A minibinder against a Comamonas DUF6916 protein

The starting design was a 93-residue minibinder that lay with its first two strands against the target, a DUF6916 domain-containing protein from Comamonas. All structures and outcomes here were computed, so each statement about binding is a prediction from a modelled interface.

Target: MTLPDTTYQLDDAVWTRVLTQEMASQLQGQSLVFLAGDTAGQTQQIPLLVTAFEAQSRAAPGMAAYRLNFQGPTAPVLPSQTYRARHAEWGDFAIMVSATGADAQGVYYEAQFSHAL

Starting binder: KELVVPIKVNGKSYNHPAIVDKDKKIESDPKEINGVPYKVVDKGDYVEVFIKVGEYLFDIYLLKQDDETLLKQVRQSIKFLQQNYDNIKKLLQ

The binder's first strand ran past target W15, and its second made backbone hydrogen bonds to target Q112 while resting against M96 and V97. The binder's helix covered target L10 and W15, and its Y46, Y61 and L63 gathered around target M63. This design was the initial reference, the best so far against which a variant was compared.

The first variant combined V4I, S13A, L62V and N87Q. On the target, V4 had bonded to the W15 backbone, S13 had hydrogen-bonded to V97 and S98, L62 had grazed M63 and S114, and N87 had rested on L10. The variant was predicted to associate far less readily than the reference. I4 lost the bond to W15, A13 lacked the serine's hydroxyl bonds, and binder N15 came off target I95 and M96. No single mutation could be blamed.

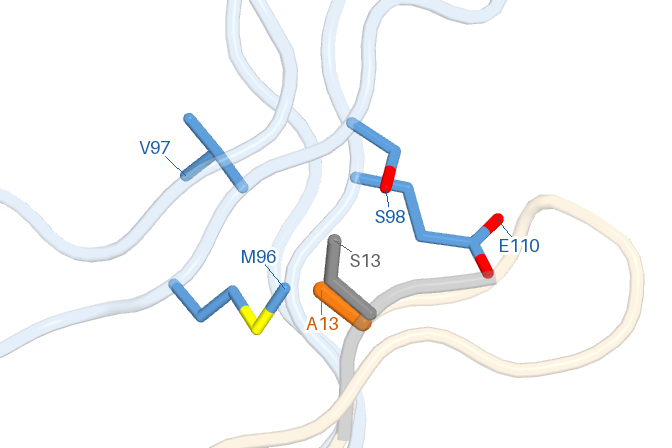
S13A beside target M96, V97, S98 and E110, with the old side chain gray, the new one orange and target residues blue. Throughout, dashed lines are the polar contacts of just the one model drawn; the text counts only contacts that most of the models share.

F80L changed a helix residue that sat against target L10 and W15. The computed verdict was a large loss. The leucine made no lasting contact, the pose shifted, and binder K8 left target S80. The ring probably supplied reach and flat surface that leucine could not.

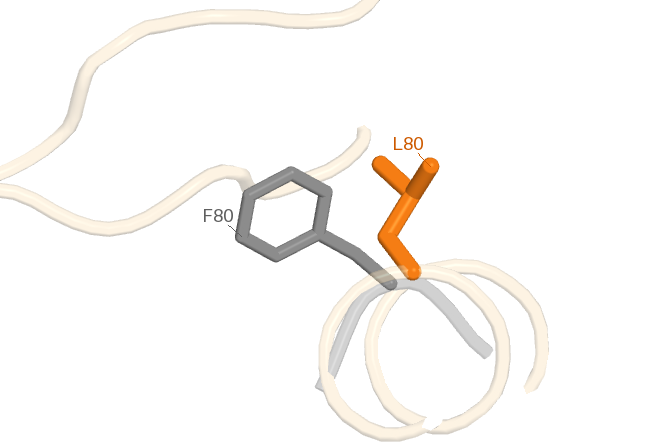
F80L, with the old binder laid onto the new pose and no target residue near enough to draw.

I7V trimmed a first-strand residue that only brushed target M96. My reading of the prediction was that it strengthened binding, and it became the reference. The valine brushed M96 just as lightly, so the contacts did not explain the gain.

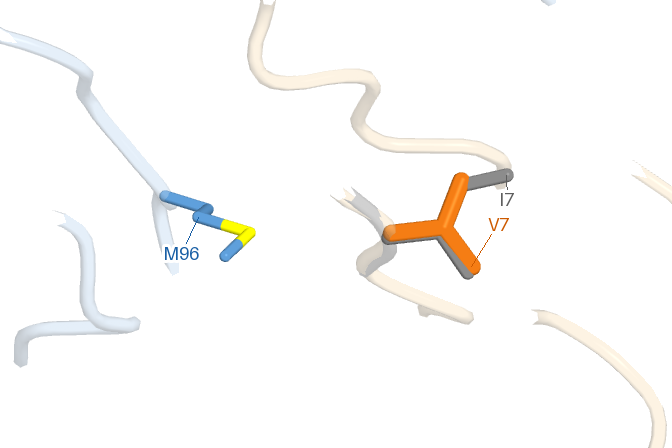
I7V near target M96.

Next came L3Y, P6F, L62S and Q83Y. L3 had touched target W15, P6 both W15 and M96, L62 very little and Q83 nothing consistently. The modelled partners came together much less readily. F6 reached target T82, but binder V4, I19 and F80 lost their packing on target W15, A116 and L10, respectively. The added bulk may have unseated neighbouring contacts.

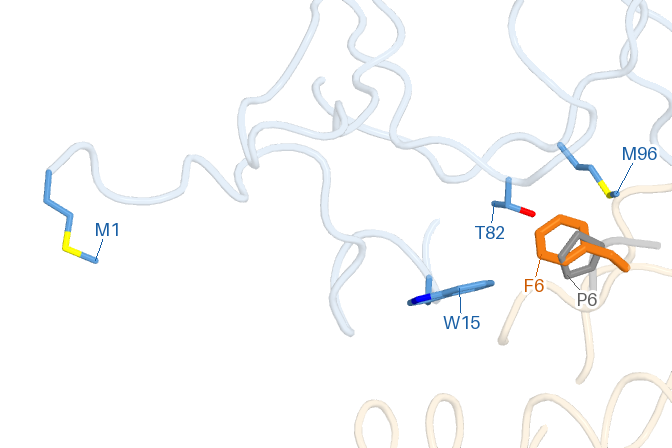
P6F among target M1, W15, T82 and M96.

I19E put a charge on the second strand where isoleucine had leaned on target A116. This came out as a heavy predicted loss, with no reliable placement of the binder. An alanine methyl offers a carboxylate nothing in return for shedding water, which may be why.

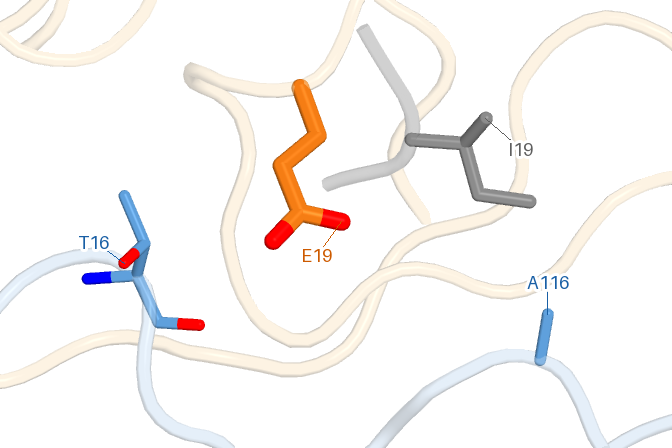
I19E, laid onto the earlier design's pose, with target T16 and A116.

N87D altered a helix residue lying against target L10. I would expect from the model that it greatly weakened binding. The aspartate left L10 and only skimmed target D12. A negative charge probably sat poorly beside the acidic D11 and D12 of that target loop.

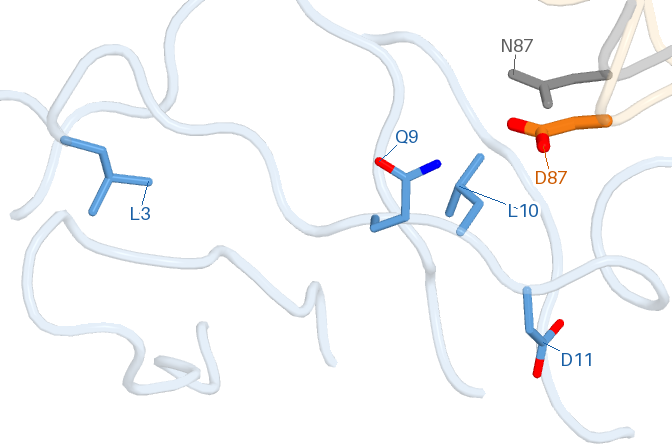
N87D with target L3, Q9, L10 and D11.

L63F enlarged a binder loop residue nestled against target Q56, M63 and A65. The predicted association was far poorer than the reference's. The ring kept the same partners, but binder Y61 lost target H115, suggesting that a rigid aromatic fitted only at its neighbours' expense.

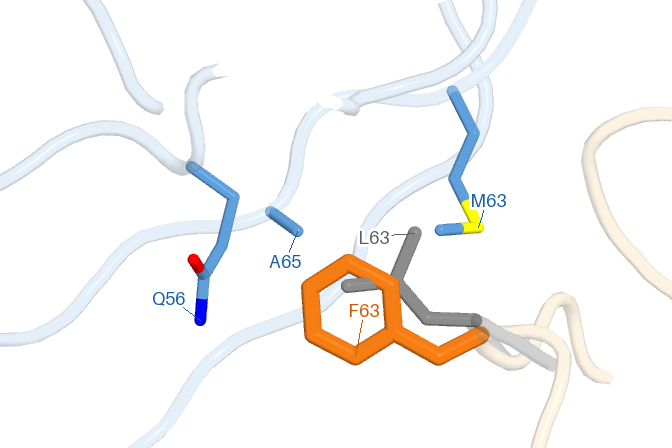
L63F against target Q56, M63 and A65.

E2T was then combined with V4I, S13A and N87Q. E2 had touched target V18, while the others had engaged target W15, the M96 to S98 stretch and L10. The calculation returned a gain, and all four mutations entered the reference. T2 stayed on V18, I4 kept the W15 backbone bond, A13 packed against target M96, V97 and S98, and Q87 stayed on L10. Binder G11 also bonded to S98. The three mutations shared with the first variant were therefore tolerable here, though the contrast could have come from omitting L62V or from having T2 and V7.

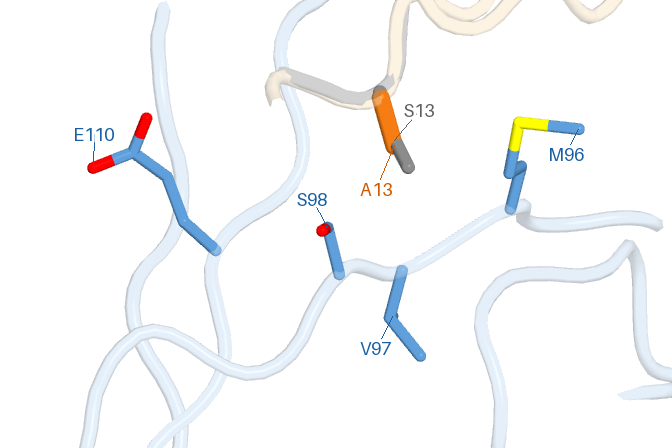
S13A alongside target M96, V97, S98 and E110.

D45F, Y46W, L62M and L63M remodelled the binder around target M63. D45 had touched target A60, Y46 had touched G62 and M63, L62 was marginal, and L63 lay on M63 and A65. Taken together, they were expected to weaken binding severely. Both new rings reached target P61, but binder A13 lost target S98 and Y61 lost H115. Extra surface on this loop apparently did not pay for disturbances elsewhere.

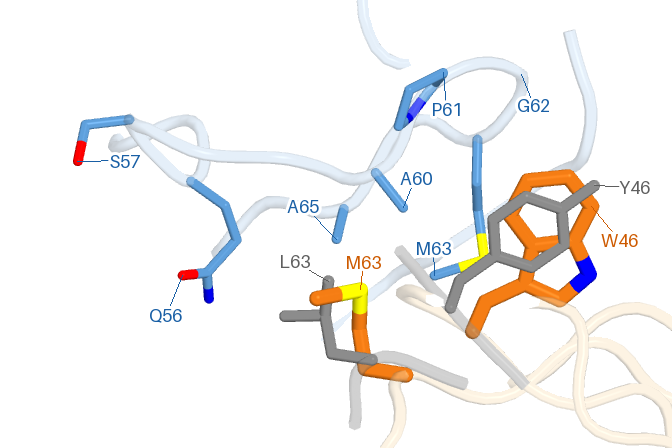
Y46W and L63M around target Q56, A60, P61, M63 and A65.

Another variant carried L3H, I4P, N84D and K90F. I4 had bonded to the backbone of target W15 and N84 had touched L10, while L3 and K90 only grazed W15 and D11. It was modelled as associating much less readily, and no convincing complex emerged. Proline has no amide hydrogen and disrupts strands, making I4P a plausible but untested culprit.

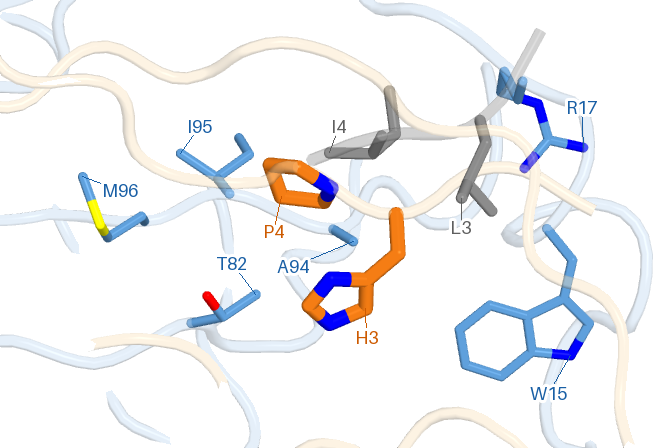
I4P and L3H near target W15, R17, T82 and M96.

K12G, I19V, Y61F and L91E followed. On the target, K12 had skimmed E110 and Q112, I19 had touched A116, Y61 had contacted M63 and S114 to A116, and L91 had covered W15 and T16. The predicted result was a large loss, without a dependable pose. Glutamate against the tryptophan seemed unfavourable, but the other mutations could also have contributed.

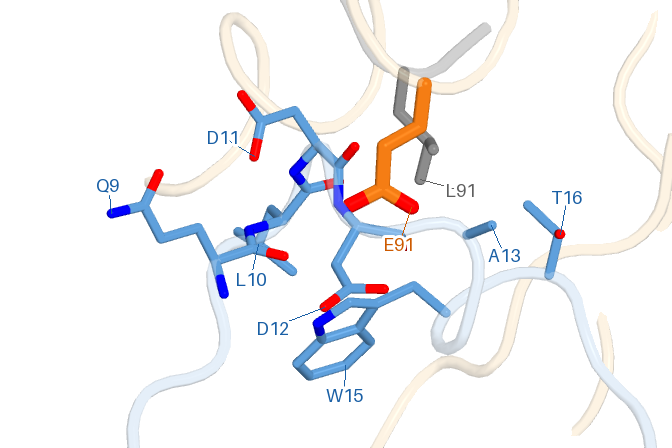
L91E, laid onto the earlier design's pose, near target D11, D12, W15 and T16.

A13W replaced the methyl tucked against target M96, V97 and S98. I took the prediction to mean much weaker binding. The binder could not be placed with confidence, probably because an indole had no room where the two backbones met.

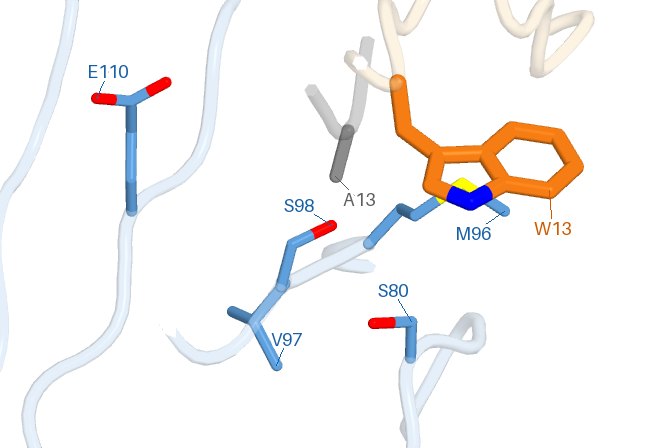
A13W with target S80, M96, V97, S98 and E110.

Y46K exchanged a loop aromatic that rested on target G62 and M63. This variant was predicted to associate about as readily as the reference and was not kept. The lysine still lay along M63 and hydrogen-bonded to the backbone of target P61, so its long aliphatic stem and amine seemed an even trade for the ring.

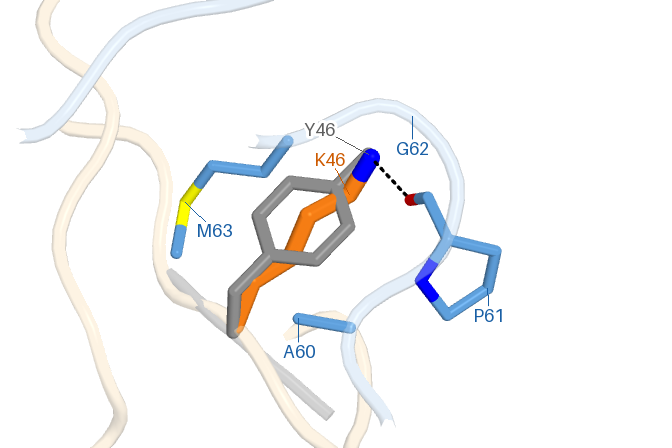
Y46K beside target A60, P61, G62 and M63.

A13N returned to the alanine facing target M96 to S98. The computed outcome was a steep loss, and the pose was unresolved. Since serine and alanine had been accommodated while asparagine and tryptophan had not, size probably mattered more than polarity.

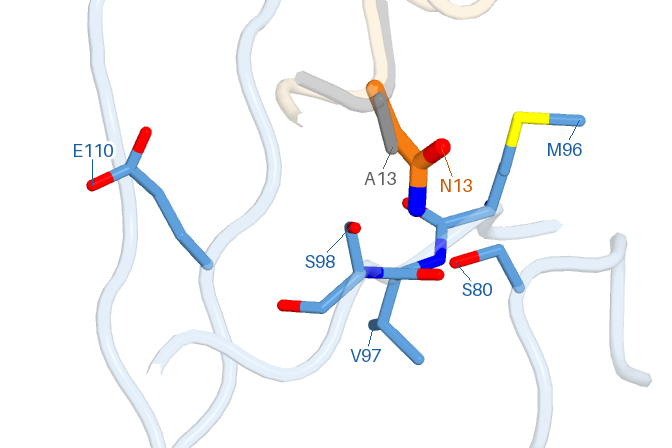
A13N, laid onto the earlier design's pose, with target S80, M96, V97, S98 and E110.

G11Y, N15D, L62G and I88V came together. G11 had bonded to target S98, and N15 had packed on I95, M96 and F113 while bonding to the M96 and Q112 backbones. L62 had scarcely touched the target, and I88 had no stable contact. My expectation from the model was far weaker binding, and no trustworthy pose was found. Aspartate lacks asparagine's side-chain hydrogen-bond donor, a likely cost, although losing the loop glycine or the bulk at 62 could also have mattered.

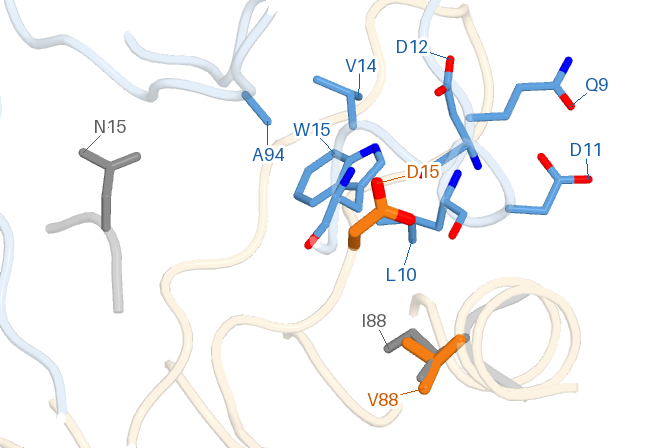
N15D and I88V, laid onto the earlier design's pose, with target L10, V14, W15 and A94.

F80M put a flexible chain in place of the ring on target L10 and W15. Predicted association fell far below the reference's. Like leucine, methionine held no consistent contact, strengthening the case that this site needed the ring's shape as well as hydrophobicity.

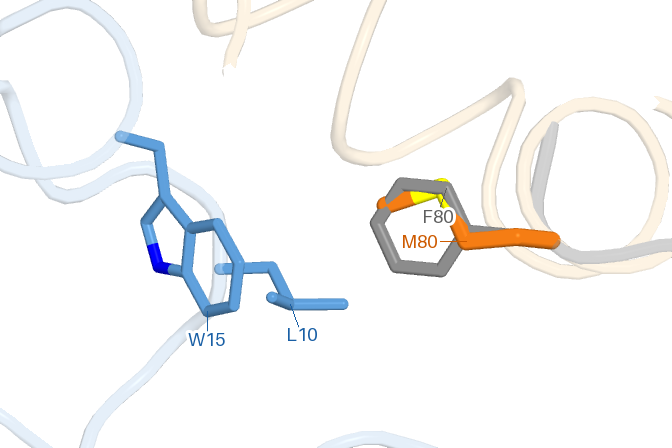
F80M with target L10 and W15.

P17A changed a second-strand proline that touched target V18 and H115. The modelled verdict was a gain, and this variant became the reference. Alanine kept those partners, and both A17 and binder N15 now made backbone hydrogen bonds with target S114. Freeing the amide that proline had tied up probably let the strand pairing extend.

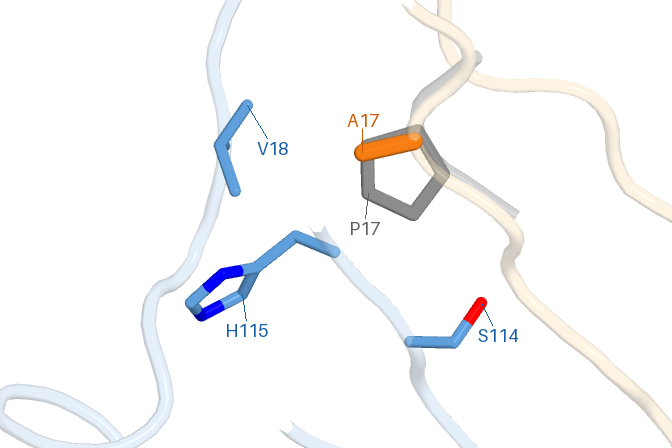
P17A beside target V18, S114 and H115.

L63M was tried alone, the leucine by now touching target Q56, S57, M63 and A65. I read the prediction as leaving binding essentially unchanged, and the reference stood. Methionine kept only M63 and A65, which suggested that these were the more useful contacts and that a flexible chain fitted where phenylalanine had not.

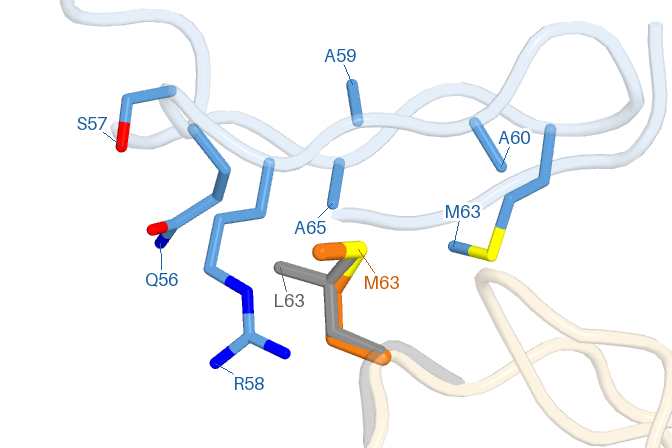
L63M near target Q56, S57, M63 and A65.

L91F enlarged a helix residue then lying on target D11 and T16. The variant was computed to associate about as readily as the reference and was not carried forward. The ring reached target D12 and W15, but binder F80, N84 and Q87 all left target L10, so gains and losses may have cancelled.

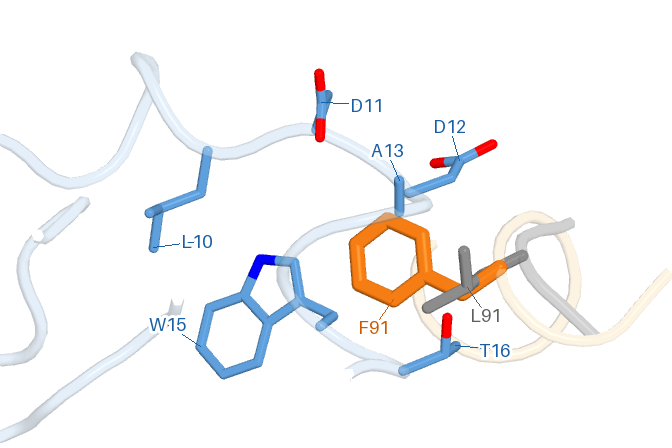
L91F among target L10, D11, D12, W15 and T16.

The best design overall was thus the P17A variant, which also carried E2T, V4I, I7V, S13A and N87Q. It was predicted to bind far better than the start, with a confidently modelled interface.

Final binder: KTLIVPVKVNGKAYNHAAIVDKDKKIESDPKEINGVPYKVVDKGDYVEVFIKVGEYLFDIYLLKQDDETLLKQVRQSIKFLQQNYDQIKKLLQ

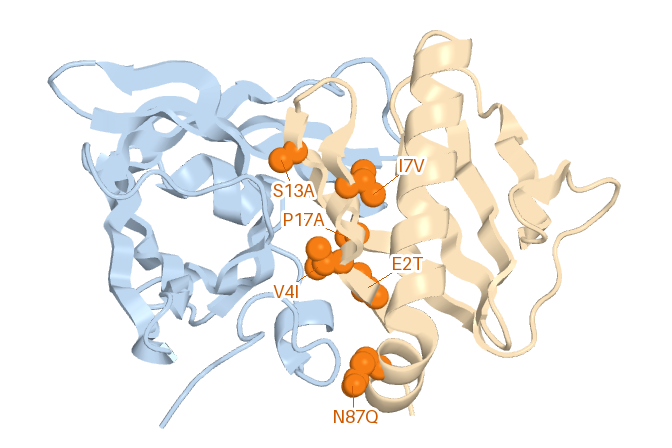
The final complex, with the target pale blue, the binder pale orange and side chains that differ from the start as orange spheres.

The predictions favored a binder whose second strand paired with target Q112 to S114, with a very small side chain at binder position 13 and alanine rather than proline at 17. Binder N15 was central to that pairing, though never mutated alone. Around target W15 and L10, they favored a branched hydrophobic residue with intact backbone bonding at binder position 4, phenylalanine at 80 and a neutral amide at 87. Isoleucine suited position 19, and valine was preferred at 7 for no evident reason. Near target M63, binder position 63 accepted leucine or methionine and 46 accepted tyrosine or lysine, while 91 on the helix took leucine or phenylalanine. The predictions argued against anything larger than serine at 13, acids at 19 or 87, a ring at 63 and loss of the ring at 80. Every variant that replaced binder L62 also fared badly, but always alongside other mutations, so keeping it was only a precaution.